# Side-chain chemistry at a nanobody interface with ubiquitin-like protein 3

An exposed β-sheet poses a mixed chemical problem: a binder must cover its nonpolar side chains while accommodating the backbone groups and charges around them. The site considered here, on mouse ubiquitin-like protein 3, combined isoleucines, valines and a histidine with a rim bearing both arginines and glutamates.

Target sequence: MSSHVPADMINLRLILVSGKTKEFLFSPNDSASDIAKHVYDNWPMDWEEEQVSSPNILRLIYQGRFLHGNVTLGALKLPFGKTTVMHLVARETLPEPNSQGQRNREKTGESNCC

Starting nanobody sequence: EVQLVESGGGLVKPGGSLRLSCAASGFTISDYFMAWFRQAPGKEREFVSAIIPDDLEQYARSVKGRFTISRDNAKNSLYLQMNSLRAEDTAVYYCAAIDPYYTTDYYGGIDYWGQGTLVTVSS

In silico complex, binder last:
Amino acid sequence: MSSHVPADMINLRLILVSGKTKEFLFSPNDSASDIAKHVYDNWPMDWEEEQVSSPNILRLIYQGRFLHGNVTLGALKLPFGKTTVMHLVARETLPEPNSQGQRNREKTGESNCC
Amino acid sequence: EVQLVESGGGLVKPGGSLRLSCAASGFTISDYFMAWFRQAPGKEREFVSAIIPDDLEQYARSVKGRFTISRDNAKNSLYLQMNSLRAEDTAVYYCAAIDPYYTTDYYGGIDYWGQGTLVTVSS
């Protein structure tokens, strides 16, 4: 009954650096930013101590690497109907390196080379 | 054998400073998220600070601006500089390691714990 994961959904078990965990269901079209927003808006009651001031500072880590906010779960080719573990962390300690005036305008400084 | 050994705890007056150290052996700390937790008498263990990939630092709200986490990969050691200490910072402080690549769901992702070092902040 309780271990059901819909065949067209991805079950994420999010782990905080504090060790607390919670599972959420997402579609393959959900991006890392969408996930951060959803978790922020549906913050678990037992995560009060870890509450953040904005969804924009939440970041996902999968297999030791930060996910860019635009990366979708489908782009990671995660298995449907199974649980995938990721860390959810807050990025409050350092400014995002780089891009003086980039992401917030009509052009980014990044090249799509490769 | 994995081992985390904390040191540097002690008695300090409010407003004072301490620097905690955690010597790691049996693994390379640059491969792990490294963290500090603390447990005050009668309370549950709570998160203090972590350092994650790209040397990004994470802090609990209650310590941000006062505590600084750092590590020295050559010495395989983790540090916590604690400034402007308050009575509510009194606790046993634990070093912890989290394998970000093979994280399982048992123990909420904490793979290794140290034995702790006591910090007492008291007039």
């Amino acid at each position: 009954m309780s271990s059901h994961v819909p065949a067209d959904m991805i079950n994420l078990r999010l782990i905080l650096v504090s060790g607390k965990t919670k599972e959420f269901l997402f579609s393959p079209n959900d991006s890392a930013s969408d996930i951060a927003k959803h978790v922020y808006d549906n913050w678990p009651m037992d995560w009060e101590e870890e509450q953040v001031s904005s969804p924009n500072i939440l970041r996902l880590i999968y297999q030791g690497r930060f996910l860019h906010g635009n990366v979708t779960l489908g782009a990671l080719k995660l298995p449907f109907g199974k649980t995938t573990v990721m860390h959810l962390v807050a990025r409050e300690t350092l400014p995002e390196p780089n891009s003086q005036g980039q992401r917030n305008r009509e052009k980014t400084g990044e090249s799509n080379c490769c | 054998e994995v081992q985390l050994v904390e040191s540097g705890g002690g008695l300090v007056k409010p407003g004072g400073s301490l620097r905690l150290s955690c010597a790691a052996s049996g693994f390379t700390i640059s491969d792990y998220f490294m963290a500090w937790f603390r447990q005050a008498p009668g309370k549950e263990r709570e998160f203090v600070s972590a350092i994650i990939p790209d040397d990004l630092e994470q802090y609990a709200r209650s310590v941000k601006g006062r505590f600084t986490i750092s590590r020295d990969n050559a010495k395989n050691s983790l540090y916590l500089q604690m400034n402007s200490l308050r009575a509510e910072d009194t606790a046993v402080y634990y070093c912890a390691a989290i394998d970000p690549y093979y994280t399982t769901d048992y123990y909420g992702g904490i793979d290794y714990w140290g034995q702790g070092t006591l910090v007492t902040v008291s007039s």

Nothing was measured in a laboratory: all structures were predicted, and each effect was judged by calculation. Each variant was made from the running best and compared with it. Numbering is sequential along each chain and follows no antibody scheme; CDR1, CDR2 and CDR3 are the nanobody's binding loops.

## CDR2 and CDR3 on the target's sheet

In the starting model, binder Phe33 in CDR1 lay against target Ile61 and His87, while CDR2 covered target Phe66, Val89 and their neighbors. Binder framework residues Phe37 and Phe47 met the target loop containing Val17 and Ser18, and CDR3 reached target Gln63 and Gly64.

Leucine in place of Gln58, in CDR2, was disfavored by the calculation. The glutamine had formed a hydrogen bond to the backbone of target Ala90, which a leucine side chain cannot do. No reliable complex was predicted, possibly because that bond helped to position the loop.

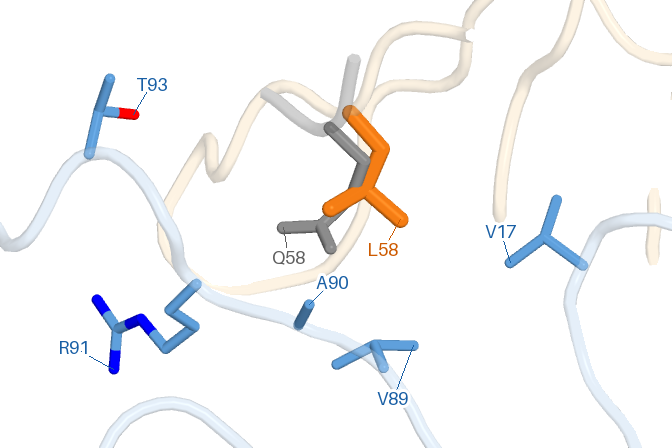
Leucine in place of Gln58 near target Val17, Val89 and Ala90, with the old side chain gray, the new one orange and target residues blue. In every panel, a dashed line is a polar contact in that particular model; the text goes by what most predictions agree on, which may be fewer bonds.

Isoleucine in place of Thr103 with serine in place of Asp105, both in CDR3, scored about level with the starting design and was not kept. The original residues had only grazed target Val85 and Arg13, respectively, and their replacements found no stable partners. As the binder shifted, its Tyr102 and Tyr106 gained hydrogen bonds to target Ile61 and Arg13, while its Phe37 left target Ser18. These changes may have offset one another.

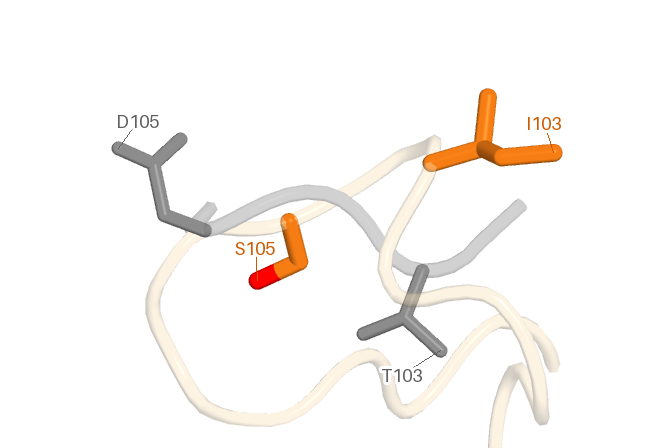
Isoleucine in place of Thr103 and serine in place of Asp105, with the old binder laid onto the new pose.

Leucine in place of Pro53 with arginine in place of Leu56 was predicted to impair binding severely. In CDR2, the proline had rested on target Ile61 and Phe66, and Leu56 on target Phe66 and Arg91. The variant could not be placed with confidence. Repulsion between the new arginine and target Arg91 was plausible, but the two swaps were not separated.

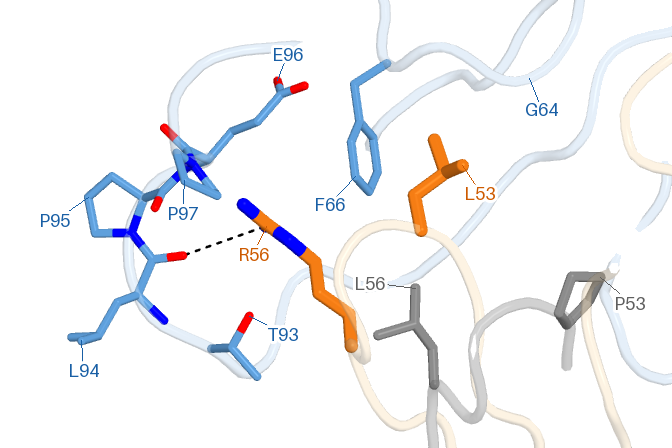
Leucine in place of Pro53 and arginine in place of Leu56, with target Gly64, Phe66 and Thr93 through Pro97.

Serine in place of Asp105, on its own, left the prediction essentially unchanged and was set aside. A marginal contact with target Arg13 became an equally marginal one with target Val85. In the shifted pose, binder Phe33 and Asp54 gained packing against target Gly64 and Arg91, but the losses included a salt bridge between binder Lys64 and target Glu92.

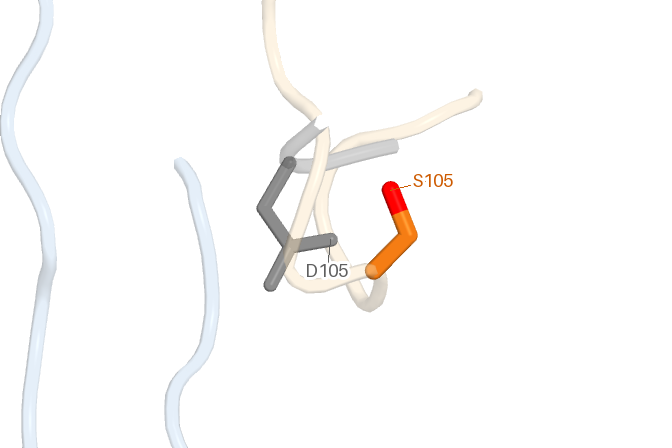
Serine in place of Asp105, with the old binder superimposed on the new pose.

Arginine in place of Tyr101, in CDR3, scored above the starting design and became the running best. The tyrosine had packed against target Gln63, which the arginine merely brushed, so local contacts did not explain the gain. The pose also moved. In the new model, binder Thr103 and Asp105 formed backbone hydrogen bonds with target Val85 and Thr83, and binder Asp54 formed a salt bridge with target Arg91, suggesting an indirect benefit.

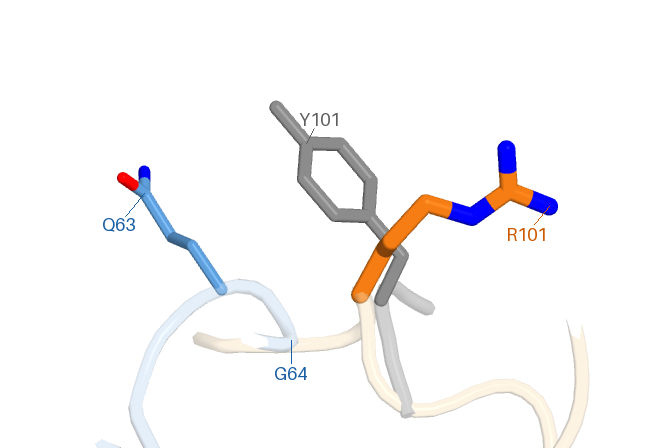
Arginine in place of Tyr101 beside target Gln63 and Gly64.

## Backbone contacts from target Thr83 to Ala90

One CDR3 variant combined leucine in place of Thr103, tryptophan in place of both Tyr107 and Gly108, and leucine in place of Gly109. It scored far below the running best and yielded no dependable pose. Besides its backbone bond, Thr103 had packed against target Tyr62 and Gln63, whereas the other residues had only skimmed target Arg13, Ile15 and Thr21. Glycine permits turns that larger residues resist, so the added bulk may have distorted the loop.

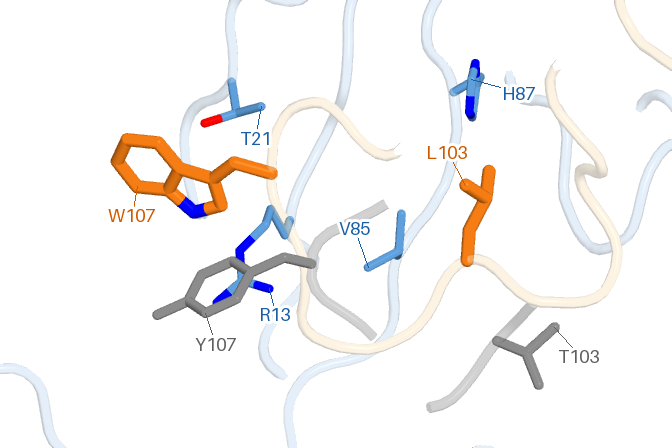
Leucine in place of Thr103 and tryptophan in place of Tyr107, with target Arg13, Thr21, Val85 and His87 and the old binder overlaid on the new pose.

Threonine in place of Pro100, phenylalanine in place of Tyr102, tryptophan in place of Asp105 and glutamine in place of Tyr107 were together disfavored. Binder position 100 kept its backbone bond to target Gly64, and positions 102 and 107 remained peripheral. The tryptophan covered target Ile15, Val85 and His87, but the aspartate's hydrogen bonds to target Thr83 disappeared, and binder Phe37 and Phe47 left target Ser18. The new packing apparently did not repay those losses.

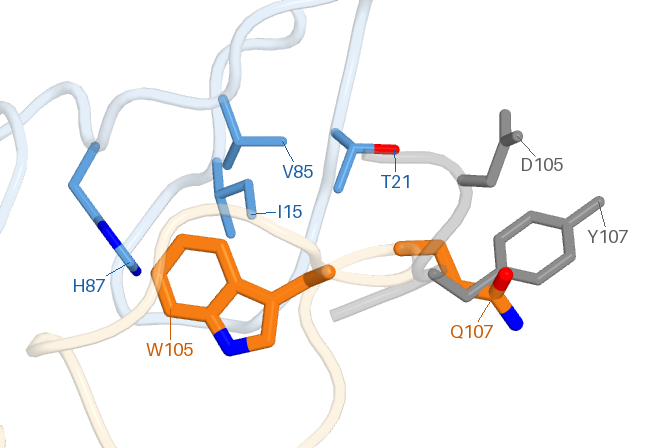
Tryptophan in place of Asp105 and glutamine in place of Tyr107, with target Ile15, Thr21, Val85 and His87 and the old binder overlaid on the new pose.

With leucine in place of both Ala50 and Pro53, tryptophan in place of Leu56 and tyrosine in place of Asp105, predicted binding was greatly impaired. Ala50 had sat loosely by target Val17, while the others had engaged target Ile61, Phe66, Arg91, Lys82 and Thr83. No credible arrangement emerged. Enlarging three CDR2 residues at once may have crowded the interface, although no single swap could be blamed.

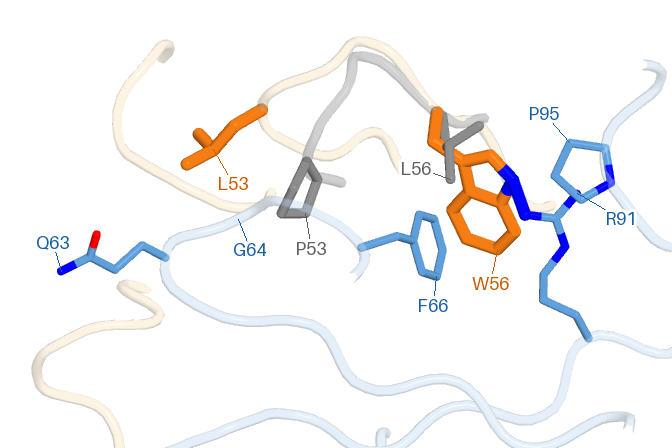
Tryptophan in place of Leu56 and leucine in place of Pro53 near target Gly64, Phe66 and Arg91, with the old binder laid onto the new pose.

Isoleucine in place of Thr103, now alone, scored below the running best. It lay on target Val85 and His87, giving up the threonine's backbone bond and its packing against target Tyr62 and Gln63. The pose shifted, drawing binder Pro53 off target Ile61 and Phe66 and breaking the salt bridge from binder Asp54 to target Arg91. A nonpolar gain in CDR3 thus seemed to come at the expense of CDR2.

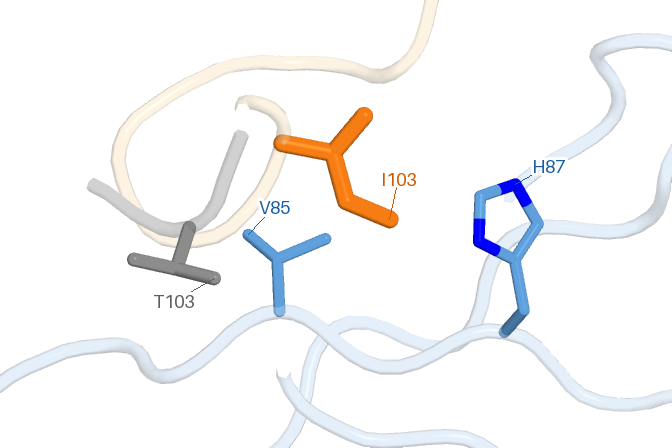
Isoleucine in place of Thr103 beside target Val85 and His87, with the old binder superimposed on the new pose.

Isoleucine in place of Gln58 was predicted to impair binding. It packed against target Val17 and Val89, but the hydrogen bond to target Ala90 was lost, as were the packing of binder Pro53 and the salt bridge of binder Asp54. Like the earlier leucine, it suggested that nonpolar bulk was a poor substitute for this amide.

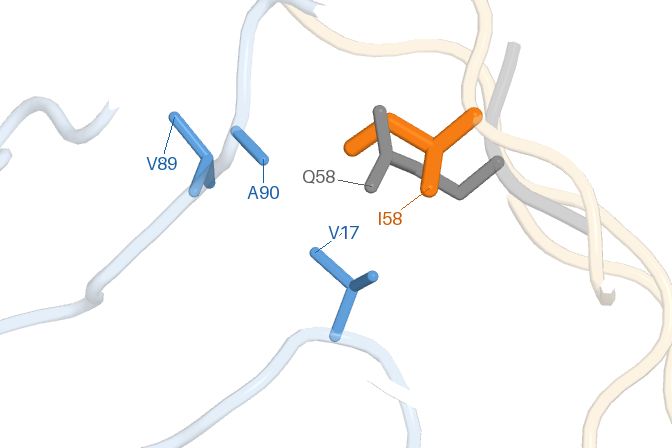
Isoleucine in place of Gln58 among target Val17, Val89 and Ala90.

Lysine in place of Gln58, paired with isoleucine in place of Thr103, was strongly disfavored. The original residues had bonded to the target backbone at Ala90 and Val85, and the variant had no trustworthy pose. Lysine can donate hydrogen bonds, but its reach and charge may have suited the site poorly. Its share of the loss was uncertain, since the isoleucine alone had also been disfavored.

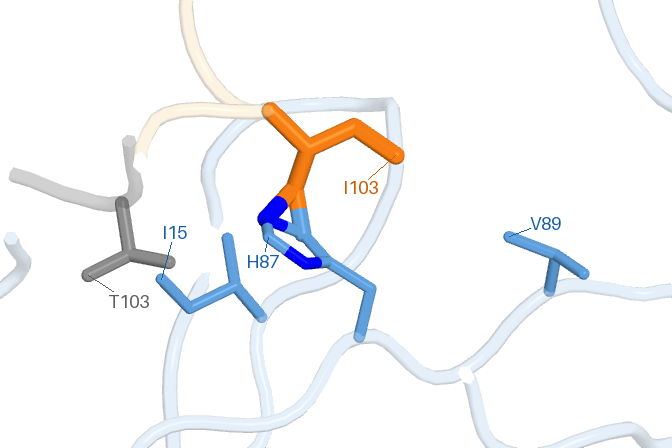
Isoleucine in place of Thr103, with target Ile15, His87 and Val89.

## The target's Ile61–Phe66 turn and Val85 surface

Leucine in place of Pro53, tyrosine in place of Thr104 and serine in place of Asp105 were jointly favored by the calculation and carried forward. The leucine retained the proline's contacts with target Ile61 and Phe66 and extended them to Gly64 and Arg65. Binder Tyr104 and Ser105 touched the target only lightly, and the aspartate's bonds to target Thr83 were lost. Fuller coverage of the turn was a likely contributor, though not isolated here. The same leucine had appeared in two strongly disfavored variants, both of which also replaced binder Leu56.

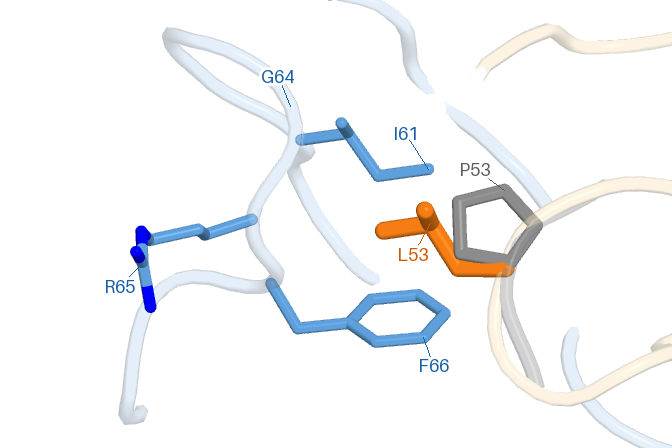
Leucine in place of Pro53, with target Ile61, Gly64, Arg65 and Phe66.

The next variant carried asparagine in place of Asp99, isoleucine in place of Thr103, histidine in place of Tyr106 and valine in place of Ile110. It was predicted to improve binding and became the running best. Binder Asn99 and Ile103 only grazed target His87 and Val85, the threonine's backbone bond was gone, and binder His106 and Val110 had no steady partners. A shift brought binder Arg101 against target Gln63, but the contacts explained little. Isoleucine at binder position 103, previously disfavored alone, was at least tolerated in this setting.

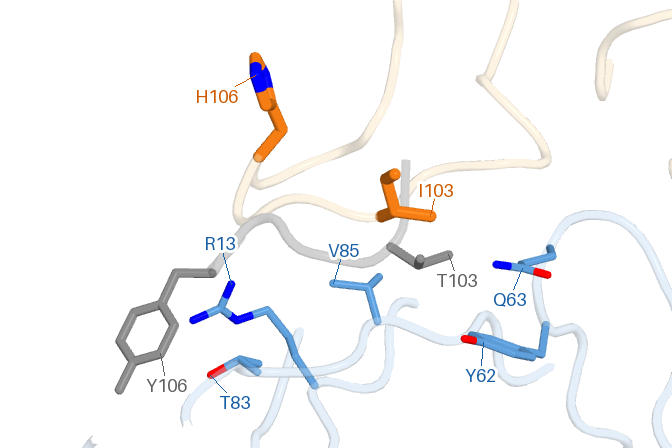
Isoleucine in place of Thr103 and histidine in place of Tyr106, with target Arg13, Tyr62, Gln63, Thr83 and Val85.

Lysine in place of Tyr102 with arginine in place of Tyr107 scored slightly above the running best, and both swaps were retained. The lysine made less contact with target Val85 than the tyrosine had, and binder position 107 had no stable contact before or after. Binder Ile103 gained a backbone bond to target Val85, so the small benefit may have reflected how the loop settled.

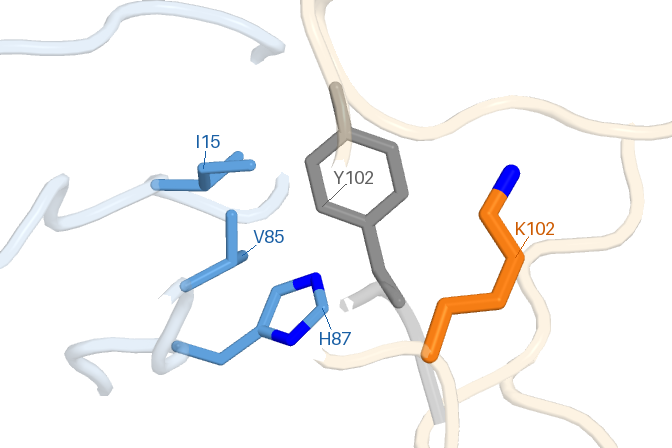
Lysine in place of Tyr102 near target Ile15, Val85 and His87.

Tyrosine in place of Phe33, in CDR1, was disfavored by the calculation. The ring stayed on target His87 but left target Ile61, and binder Pro100 and Arg101 lost their hold on target Gly64 and Gln63. The swap added only a hydroxyl, which was probably hard to accommodate beside this largely nonpolar patch.

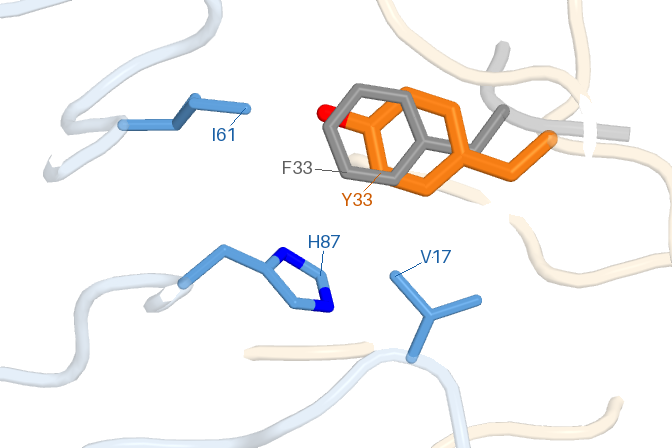
Tyrosine in place of Phe33 among target Val17, Ile61 and His87.

Proline in place of Leu53, a return to the starting residue, scored far below the running best. Close packing across the target turn dwindled to glancing contacts with Ile61, Gly64 and Phe66, and binder Ile103 lost its backbone bond to target Val85. A new salt bridge between binder Arg61 and target Glu49 did not compensate. This single swap showed that the leucine mattered in this background, probably through its longer nonpolar reach or freer backbone.

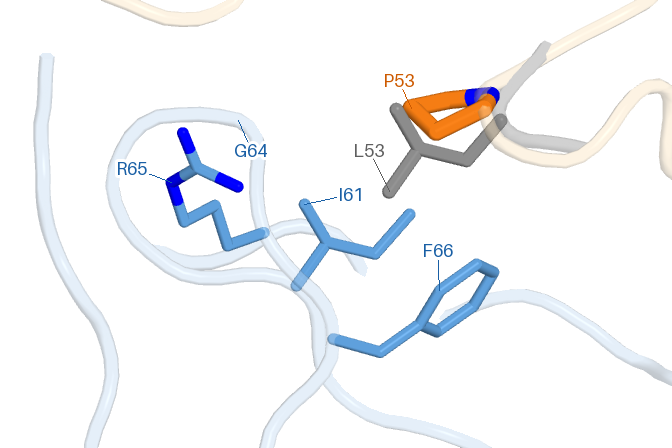
Proline in place of Leu53, with target Ile61, Gly64, Arg65 and Phe66.

## The base of CDR3

Asparagine in place of Asp111 was predicted to improve binding and was kept. Neither residue made steady contact with the target. Elsewhere, binder Ile103 exchanged its contact with target Gln63 and its backbone bond to target Val85 for packing on target Ile15, Val85 and His87. Removing a negative charge may have altered the loop's shape or its long-range electrostatics, but no direct contact accounted for the result.

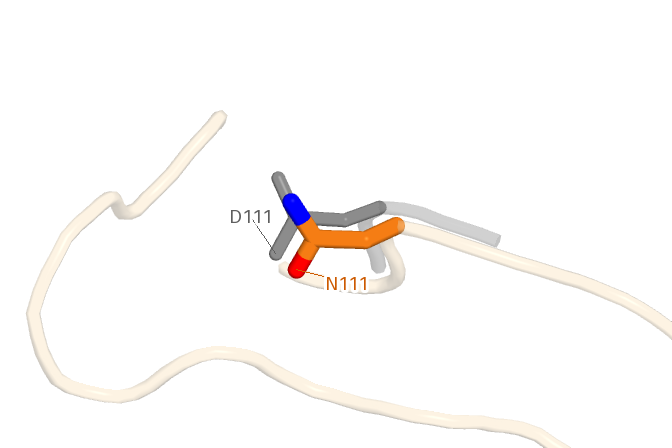
Asparagine in place of Asp111 in the binder.

## The interface as a whole

The variant carrying Asn111 was the overall best and scored far above the starting design. It held Leu53 in CDR2, together with Asn99, Arg101, Lys102, Ile103, Tyr104, Ser105, His106, Arg107, Val110 and Asn111 in CDR3, and its interface was predicted with confidence.

Final nanobody sequence: EVQLVESGGGLVKPGGSLRLSCAASGFTISDYFMAWFRQAPGKEREFVSAIILDDLEQYARSVKGRFTISRDNAKNSLYLQMNSLRAEDTAVYYCAAINPRKIYSHRGGVNYWGQGTLVTVSS

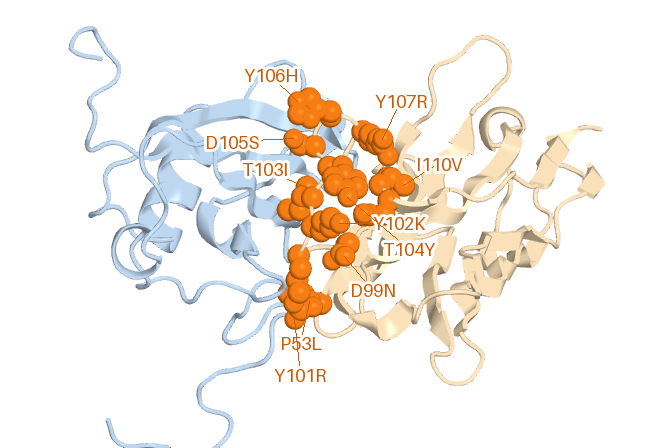
The whole final complex, with the target pale blue, the binder pale orange and side chains that differ from the start as orange spheres.

The predictions favored a nonpolar center with a precisely placed polar contact beside it. The clearest preferences in the binder were phenylalanine at 33 over target Ile61 and His87, leucine at 53 across the target's Ile61–Phe66 turn, and glutamine at 58 bonded to the backbone of target Ala90. Arginine was favored over tyrosine at binder position 101 and ultimately bonded to the backbone of target Gln63. Binder Ile103 covered target Ile15, Val85, Met86 and His87, although its value depended on the surrounding sequence.

Supporting contacts, not tested individually, came from binder Phe37 and Phe47 at the target's Val17–Ser18 loop, binder Ile52 and Leu56 on target Val89 and Arg91, and binder Lys64 paired with target Glu92. Every retained variant also made CDR3 more positive in net charge, though removing Asp105 alone had made no clear difference.

The calculations argued against a hydroxyl on binder Phe33, a return to proline at 53, aliphatic replacements for Gln58, and combinations that replaced Leu56 or loaded the loops with bulky residues. They favored moderate nonpolar side chains that let CDR2 and CDR3 rest on the target together.